# Side-chain replacements in a nanobody against a Mycolicibacterium RNA ligase family protein

The target is an RNA ligase family protein from Mycolicibacterium, possibly a single domain of it. The site is a helical stretch of mixed charged and hydrophobic residues, together with nearby loops.

Target sequence: MLATLGQAPHGGQFAVEVKFDGQRGMLTVDPRVRVTSRNGADITETFPELSAVAAAVGGRRMILDGEIVAVDEHGRPSFRRLQRRWPQQRRPSGQLVREVPTRYLAFDVVNIDGEDITHWPYRERRELMDTLMVVKRSPALTVPRHWTDVAPADMLAICADQHHEGIVCKRLDSPYRSGRSLGLDQMPSARDNRGGGRGGVRRPSR

Starting nanobody sequence: QVQLVESGGGLVQAGGSLRLSCAASGSISSFNASGWYRQAPGKQRELVAAILRSGSILYADSVKGRFTLSRDNAKNTVYLQMNSLKPEDTAVYYCNVGSGSDYWGQGTQVTVSS

In silico complex, binder last:
Amino acid sequence: MLATLGQAPHGGQFAVEVKFDGQRGMLTVDPRVRVTSRNGADITETFPELSAVAAAVGGRRMILDGEIVAVDEHGRPSFRRLQRRWPQQRRPSGQLVREVPTRYLAFDVVNIDGEDITHWPYRERRELMDTLMVVKRSPALTVPRHWTDVAPADMLAICADQHHEGIVCKRLDSPYRSGRSLGLDQMPSARDNRGGGRGGVRRPSR
Amino acid sequence: QVQLVESGGGLVQAGGSLRLSCAASGSISSFNASGWYRQAPGKQRELVAAILRSGSILYADSVKGRFTLSRDNAKNTVYLQMNSLKPEDTAVYYCNVGSGSDYWGQGTQVTVSS
């Protein structure tokens, strides 16, 4: 479960991921790249440089969950820079793409070779993604580290020092939960979210 | 610290078979993800076959049906049975343990003559 500020989760094994400040998006490779927002809108043409992800994964069919980011001059994700691309620039000029390039930070995988793996535990989905991508490098795709041996409070301190937005704690045995509220707790760098089971999420109609 | 020793490579005629072994020494948690990757000259290293902690096995499309991955947990060893070898399978084959880790073997050459 997720930790609150100053407290580590108890009762189970978990992973810690850095929370990045960007636009959540599902990225499908089959065999070309298609990107959808959390509301299901097709935003592929807004981020044409993400087409390079297909080559990075060797054209393998998959669906990734992740964050689209634009980086500042220090290499950190910047939501302010991203706002020059999204939502106002649905079909950006080549110049805008060069001025404000984006990349996809893939932190989960939910489909491989046409098989739905959302019922797999987080540990297994993460292991699969790392196994498939361990040797691939691309400026369009990053698989951020996750940690299982770091206390959440320590990672929050590092996030604050490096100006990251916060962390996300995920139980290793958890299935993937889709939709607008994923059942994952998030901890901003200046704030905790107490761990434990996630409450229900009311789904609006599509 | 983990050391990986690959063996079983060599020269073989097309249509032939080889069996690769990857023995792990040192302390490994049982059943880390493990598998085989290969690198042909001038190409990037690619996944050949991997077995995940759960026992799920992934194969590259190009080897499915011809190669079989297995794991002997008592010996800390992963095997790759390669049948119906083709010249396109010529590469250095590397073992990897612990997905996304730096635990790689030194590689074993497989050469398939036409």

Every structure and every verdict on binding here comes from computation, not measurement. Residues are numbered sequentially, without an antibody scheme.

Initially, binder Leu52 in CDR2 rests against target Trp120, Glu127 and Leu128. The backbones of binder Ala33 and Arg53 hydrogen-bond to target Glu127, while framework residues Tyr37, Arg45 and Trp104 cover the target's Val134 and Val135. Each mutant is made from, and compared with, the best design so far, the baseline.

## Ala33→Val, Gly98→Leu and Ser99→Lys

Given these replacements, predicted binding drops sharply. Binder Ala33 sits against target Glu127, whereas Gly98 has no steady partner and Ser99 only grazes the helix. The mutant cannot be placed with confidence, so no single replacement can be blamed, and the baseline stays.

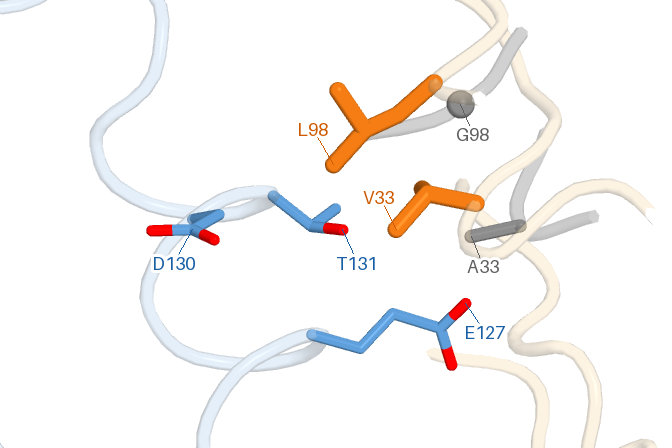
Ala33→Val and Gly98→Leu are overlaid on the baseline pose, with old side chains gray, new ones orange, and target Glu127, Asp130 and Thr131 blue. These views use one predicted model apiece and draw its polar contacts as dashes; the text follows the consensus of the predictions, so the two can differ.

## Leu52→Asn

Compared with the baseline, Leu52→Asn produces much looser predicted binding. No reliable pose emerges, but a polar amide is probably a poor substitute for leucine against target Trp120 and Leu128. We keep leucine.

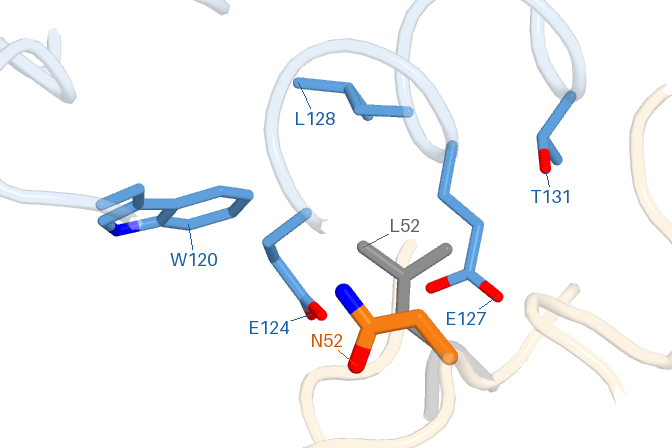
Leu52→Asn is overlaid on the baseline pose near target Trp120, Glu127 and Leu128.

## Ala33→His, Tyr59→Ser and Ser99→Arg

With these replacements, the nanobody is predicted to bind far more loosely, and none is kept. Binder Tyr59 only brushes target Arg60. Histidine and arginine may crowd the helix around target Glu127, but the mutant's placement is too uncertain to tell.

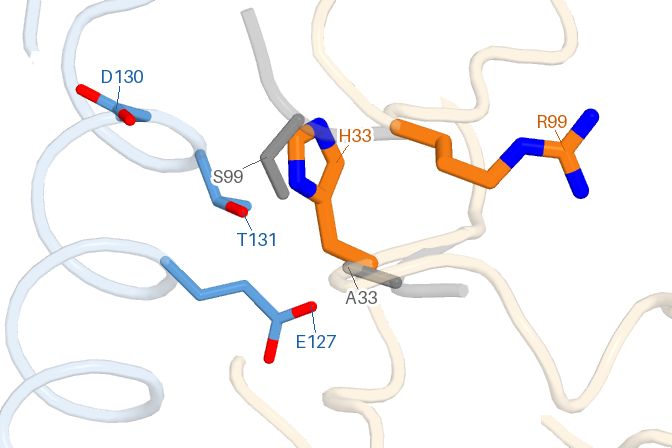
Ala33→His and Ser99→Arg are overlaid on the baseline pose beside target Glu127, Asp130 and Thr131.

## Leu52→Tyr

Once Leu52→Tyr is introduced, the modelled interaction weakens greatly. There is no dependable pose; the larger, rigid ring perhaps cannot fit where leucine meets target Trp120, Glu127 and Leu128. The baseline stands.

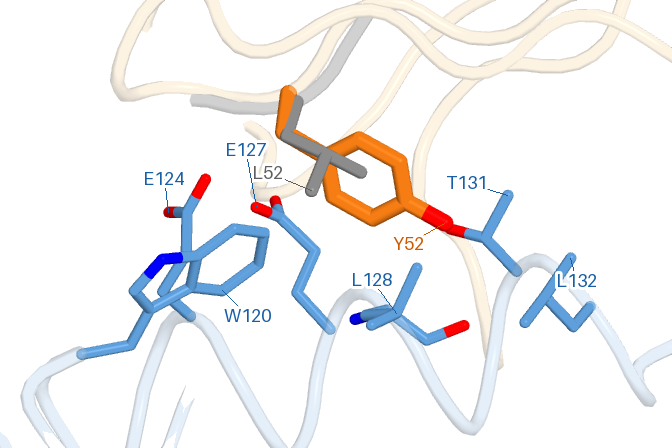
Leu52→Tyr is superposed on the baseline pose among target Trp120, Glu127 and Leu128.

## Ala33→Arg, Arg53→Asp and Ser54→Asn

Predicted binding falls steeply with this set, which is discarded. Binder Arg53 lies close to the like-charged target Arg123, and binder Ser54 hydrogen-bonds to target Glu124. Aspartate removes the positive pairing but might be repelled by target Glu127. With several changes and no settled pose, that remains conjecture.

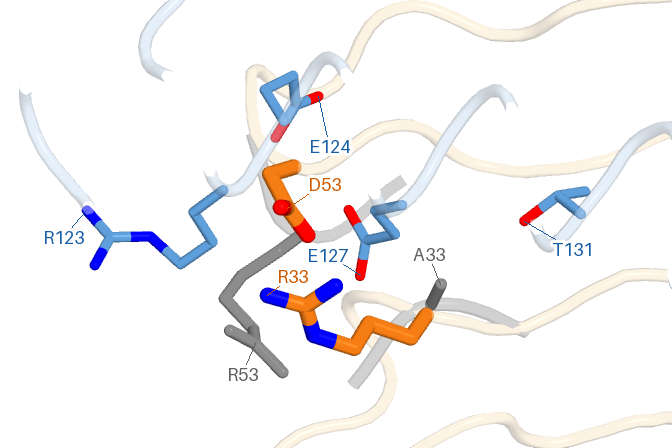
Ala33→Arg and Arg53→Asp are overlaid on the baseline pose near target Arg123, Glu124 and Glu127.

## Asn32→Ser, Leu52→Tyr and Arg53→His

These replacements produce far looser computed binding than the baseline and are dropped. Binder Asn32 hardly meets target Glu127, while Leu52 and Arg53 both lie against the helix. The new contacts are uncertain, but Tyr52, damaging alone, could explain the loss.

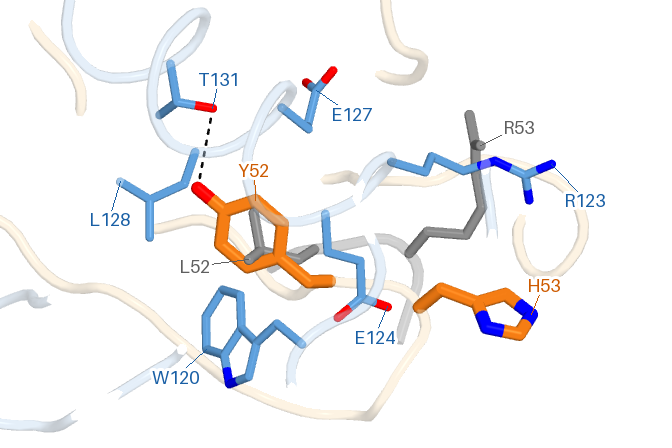
Leu52→Tyr and Arg53→His appear with target Trp120, Arg123, Glu127 and Leu128.

## Ala50→Gly, Leu52→Tyr and Leu58→Phe

This mutant is expected to bind much more loosely, so the baseline holds. Binder Leu52 and Leu58, which share target Leu128, both become aromatic, and no convincing pose remains. Tyr52 is again the suspect, obscuring any effect of the others.

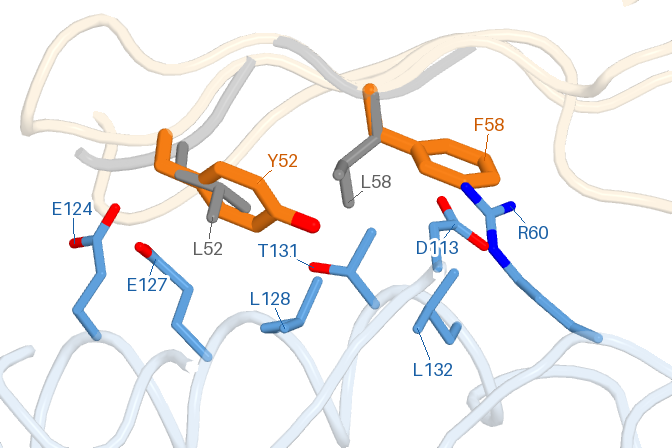
Leu52→Tyr and Leu58→Phe are superposed on the baseline pose near target Arg60, Glu127, Leu128 and Leu132.

## Ala50→Pro, Leu52→Val and Ser99→Ala

Once these replacements are introduced, the predicted interaction persists at about the same strength. Binder Val52 touches target Glu124 and Glu127 but gives up Trp120 and Leu128. Binder Pro50 now leans on target Leu128 and Thr131, where alanine only skimmed Thr131, and Ala99 has no steady contact.

Elsewhere, binder Leu47 gains backbone hydrogen bonds to target Gly58 and Arg60, while binder Ala33 loses its bond to Glu127 and Arg45 leaves Val135. Gains and losses appear to cancel, and the mutant is not carried forward.

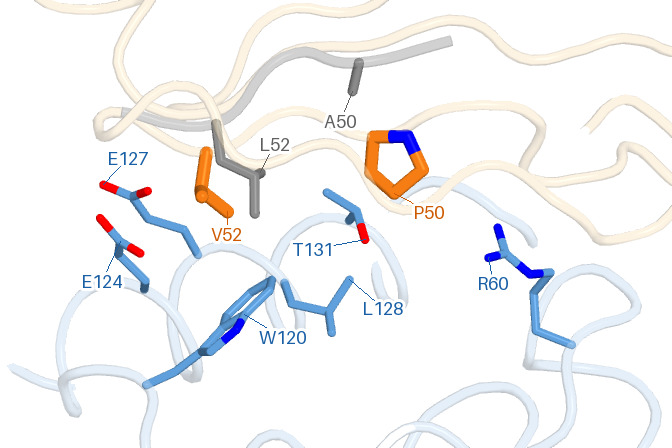
Leu52→Val and Ala50→Pro appear with target Glu124, Glu127, Leu128 and Thr131.

## Ala33→Ser, Ser56→Gln and Tyr59→Leu

Given this combination, predicted binding drops, and the baseline stays. Binder Ser33 keeps the backbone bond to target Glu127 but loses alanine's packing there. Yet binder Gln56 reaches target Trp120, the Leu59 backbone bonds to target Arg60, and Leu58 picks up target Leu132. The contacts do not readily explain the decline.

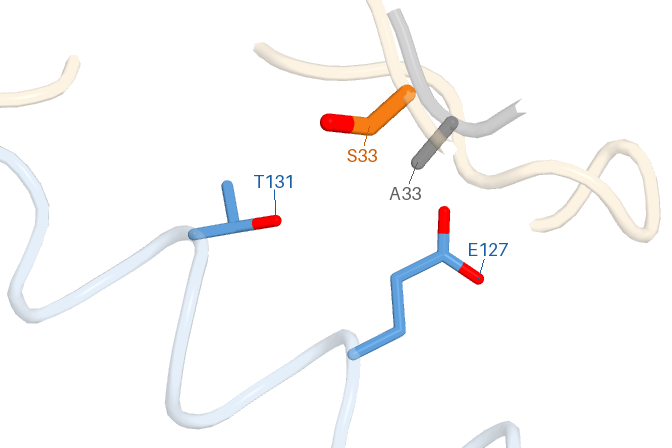
Ala33→Ser is shown beside target Glu127 and Thr131.

## Leu52→Asn, Tyr59→Gln and Ser99→Lys

Against the baseline, these replacements produce far looser modelled binding and are not retained. Binder positions 59 and 99 start with only marginal contacts. The mutant has no trustworthy pose, and losing leucine's packing to Asn52 is probably sufficient cause.

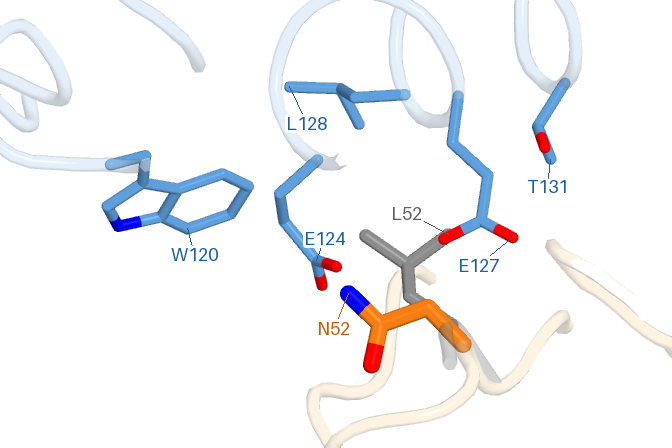
Leu52→Asn is laid onto the baseline pose beside target Trp120, Glu127 and Leu128.

## Leu52→Val, Leu58→Met and Ser99→Tyr

Carrying these replacements, the nanobody is predicted to bind far more loosely, and we keep the baseline. The binder leucines on target Leu128 are both altered, a bulky ring replaces Ser99, and the pose becomes uncertain. Val52 is tolerated alongside Pro50 and Ala99, so its surroundings seem to matter.

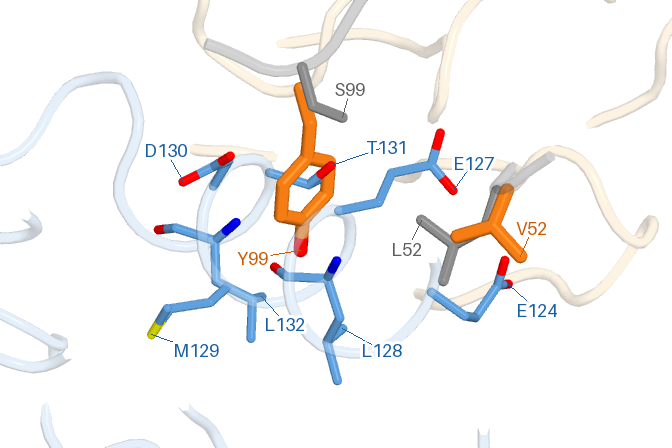
Leu52→Val and Ser99→Tyr are overlaid on the baseline pose along target Glu127, Leu128, Asp130 and Thr131.

## Ala33→Asn, Tyr59→Gln and Gly100→Tyr

With this set introduced, the computed interaction weakens severely, and nothing is kept. Binder Gly100 just reaches target Val134, so tyrosine could crowd that spot or restrict CDR3. Without a credible pose, its effect cannot be separated from the changes facing target Glu127 and Arg60.

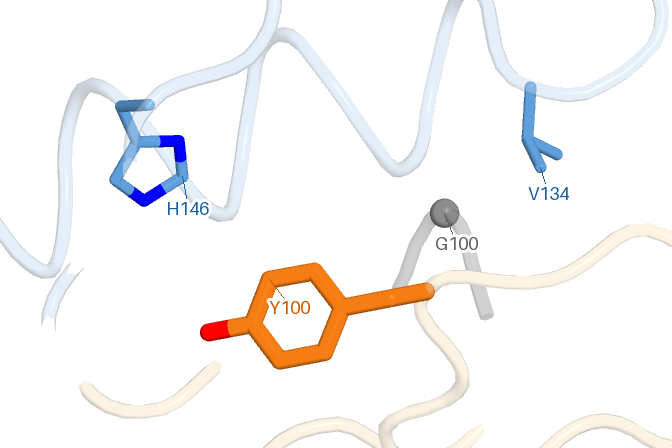
Gly100→Tyr is superposed on the baseline pose near target Val134 and His146.

## Leu52→Val

Given Leu52→Val alone, predicted binding drops sharply, so leucine stays. The mutant cannot be reliably placed. Hydrophobicity seems insufficient without leucine's reach toward target Trp120 and Leu128. In the earlier mutant that holds level, binder Pro50 may compensate by covering Leu128.

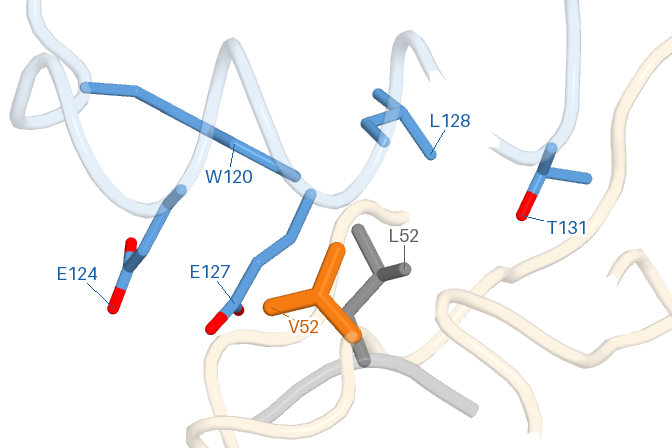
Leu52→Val appears with target Trp120, Glu127 and Leu128.

## Asn32→Pro, Ala33→Val and Ser99→Glu

These replacements produce much looser predicted binding than the baseline and are set aside. Proline might distort the binder backbone that bonds to target Glu127, and glutamate brings negative charge near target Glu127 and Asp130. The pose is too doubtful to confirm either idea.

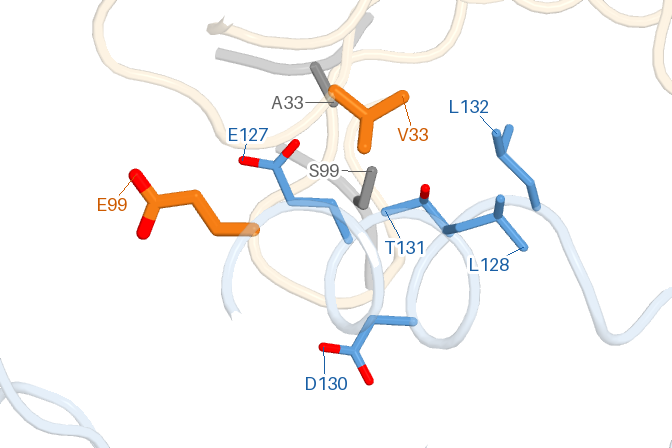
Ala33→Val and Ser99→Glu appear with target Glu127, Asp130 and Thr131.

## Arg53→Ser

With Arg53→Ser in place, the nanobody is predicted to bind more tightly, and this becomes the baseline. Serine keeps the backbone hydrogen bond to target Glu127 and adds another through its hydroxyl, while the close approach of like charges at target Arg123 disappears. Both changes plausibly help. Elsewhere, binder Leu52 gains contact with target Thr131, and binder Ser54 loses its bond to Glu124.

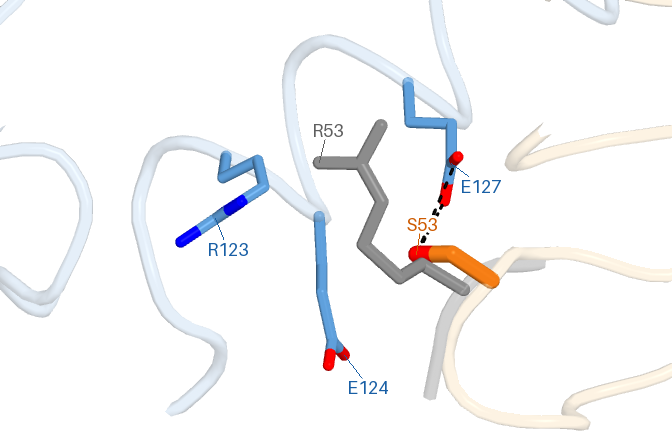
Arg53→Ser is shown with target Arg123, Glu124 and Glu127.

## Ala33→Thr, Leu58→Ile and Tyr59→Glu

Once these replacements are introduced, the predicted interaction strengthens, and all three join Ser53 in the baseline. Binder Thr33 rests on target Glu127 as alanine does. Binder Ile58 keeps target Leu128 but drops Leu132, which leucine reaches in the Ser53 background. Binder Glu59 preserves that background's backbone bond to target Arg60 and may add charge attraction, though no salt bridge is seen.

Binder Ser54 and Ser56 also gain hydrogen bonds to target Glu124, while Leu52 leaves Thr131. The credit belongs to the set as a whole.

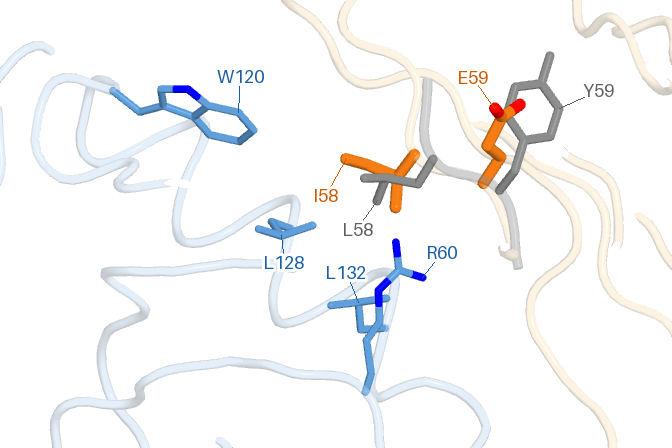
Leu58→Ile and Tyr59→Glu appear with target Arg60, Trp120, Leu128 and Leu132.

## Ser34→Met

Given Ser34→Met, predicted binding stays about level. Neither side chain makes steady contact with the target, which probably explains the indifference. The baseline keeps serine.

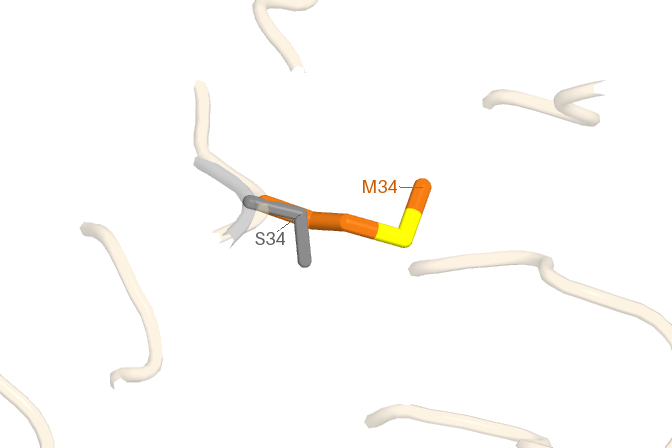
Ser34→Met is shown with no target residue close enough to draw.

## Thr33→Ile, Ser56→Arg and Asn96→Tyr

Compared with the baseline, these replacements produce tighter predicted binding, and all are kept. Binder Arg56 exchanges serine's hydrogen bond for a salt bridge to target Glu124 and also lies against Trp120, using both its charge and its length. Binder Tyr96 settles on target Val134, which asparagine scarcely reaches, and Ile33 maintains the contact with Glu127.

Binder Leu47 and Ser54 gain packing against target Thr131 and Glu124, respectively, while Leu52 loses Trp120. Arg56 and Tyr96 are plausible contributors, but neither is tested alone.

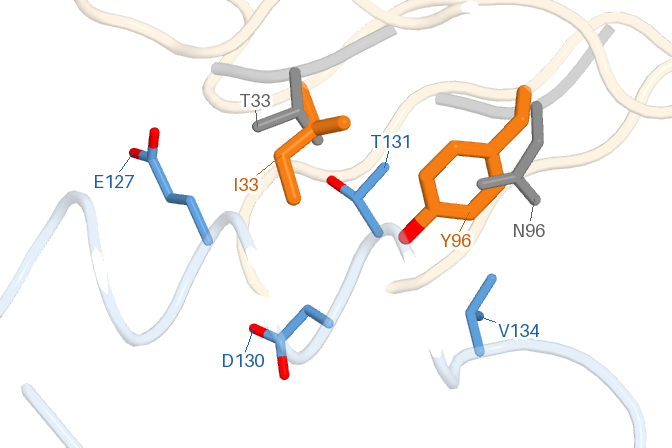
Thr33→Ile and Asn96→Tyr appear with target Glu127, Asp130, Thr131 and Val134.

## The resulting design and what the target wants

The best design carries Ala33→Ile, Arg53→Ser, Ser56→Arg, Leu58→Ile, Tyr59→Glu and Asn96→Tyr. Its interface is confidently modelled, and its predicted binding is far stronger than the starting nanobody's.

Final sequence: QVQLVESGGGLVQAGGSLRLSCAASGSISSFNISGWYRQAPGKQRELVAAILSSGRIIEADSVKGRFTLSRDNAKNTVYLQMNSLKPEDTAVYYCYVGSGSDYWGQGTQVTVSS

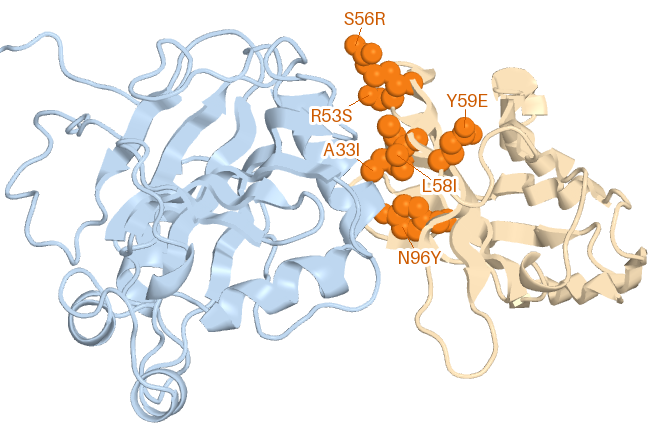
The final complex shows the target in pale blue and the binder in pale orange, with side chains that differ from the start as orange spheres.

The predictions favor aliphatic packing along the helix, with binder Ile33 and Leu52 against target Glu127 and binder Ile58 against Leu128. The target's acids suit small hydrogen-bond donors and a well-placed positive charge: binder Ser53 at Glu127, and Ser54 and Arg56 at Glu124. The target's Val134 and Val135 take large, mostly aromatic side chains, here binder Tyr37, Arg45, Tyr96 and Trp104. Binder Leu47 and Tyr37 engage target Thr131, and the backbone at binder position 59 holds target Arg60.

The clearest thing to avoid is exchanging binder Leu52 for asparagine, tyrosine or, on its own, valine. The predictions also prefer serine to arginine opposite target Arg123. Large or charged residues at binder position 99 occur only in mutants predicted to bind far more loosely, but always alongside other replacements, so that warning is tentative.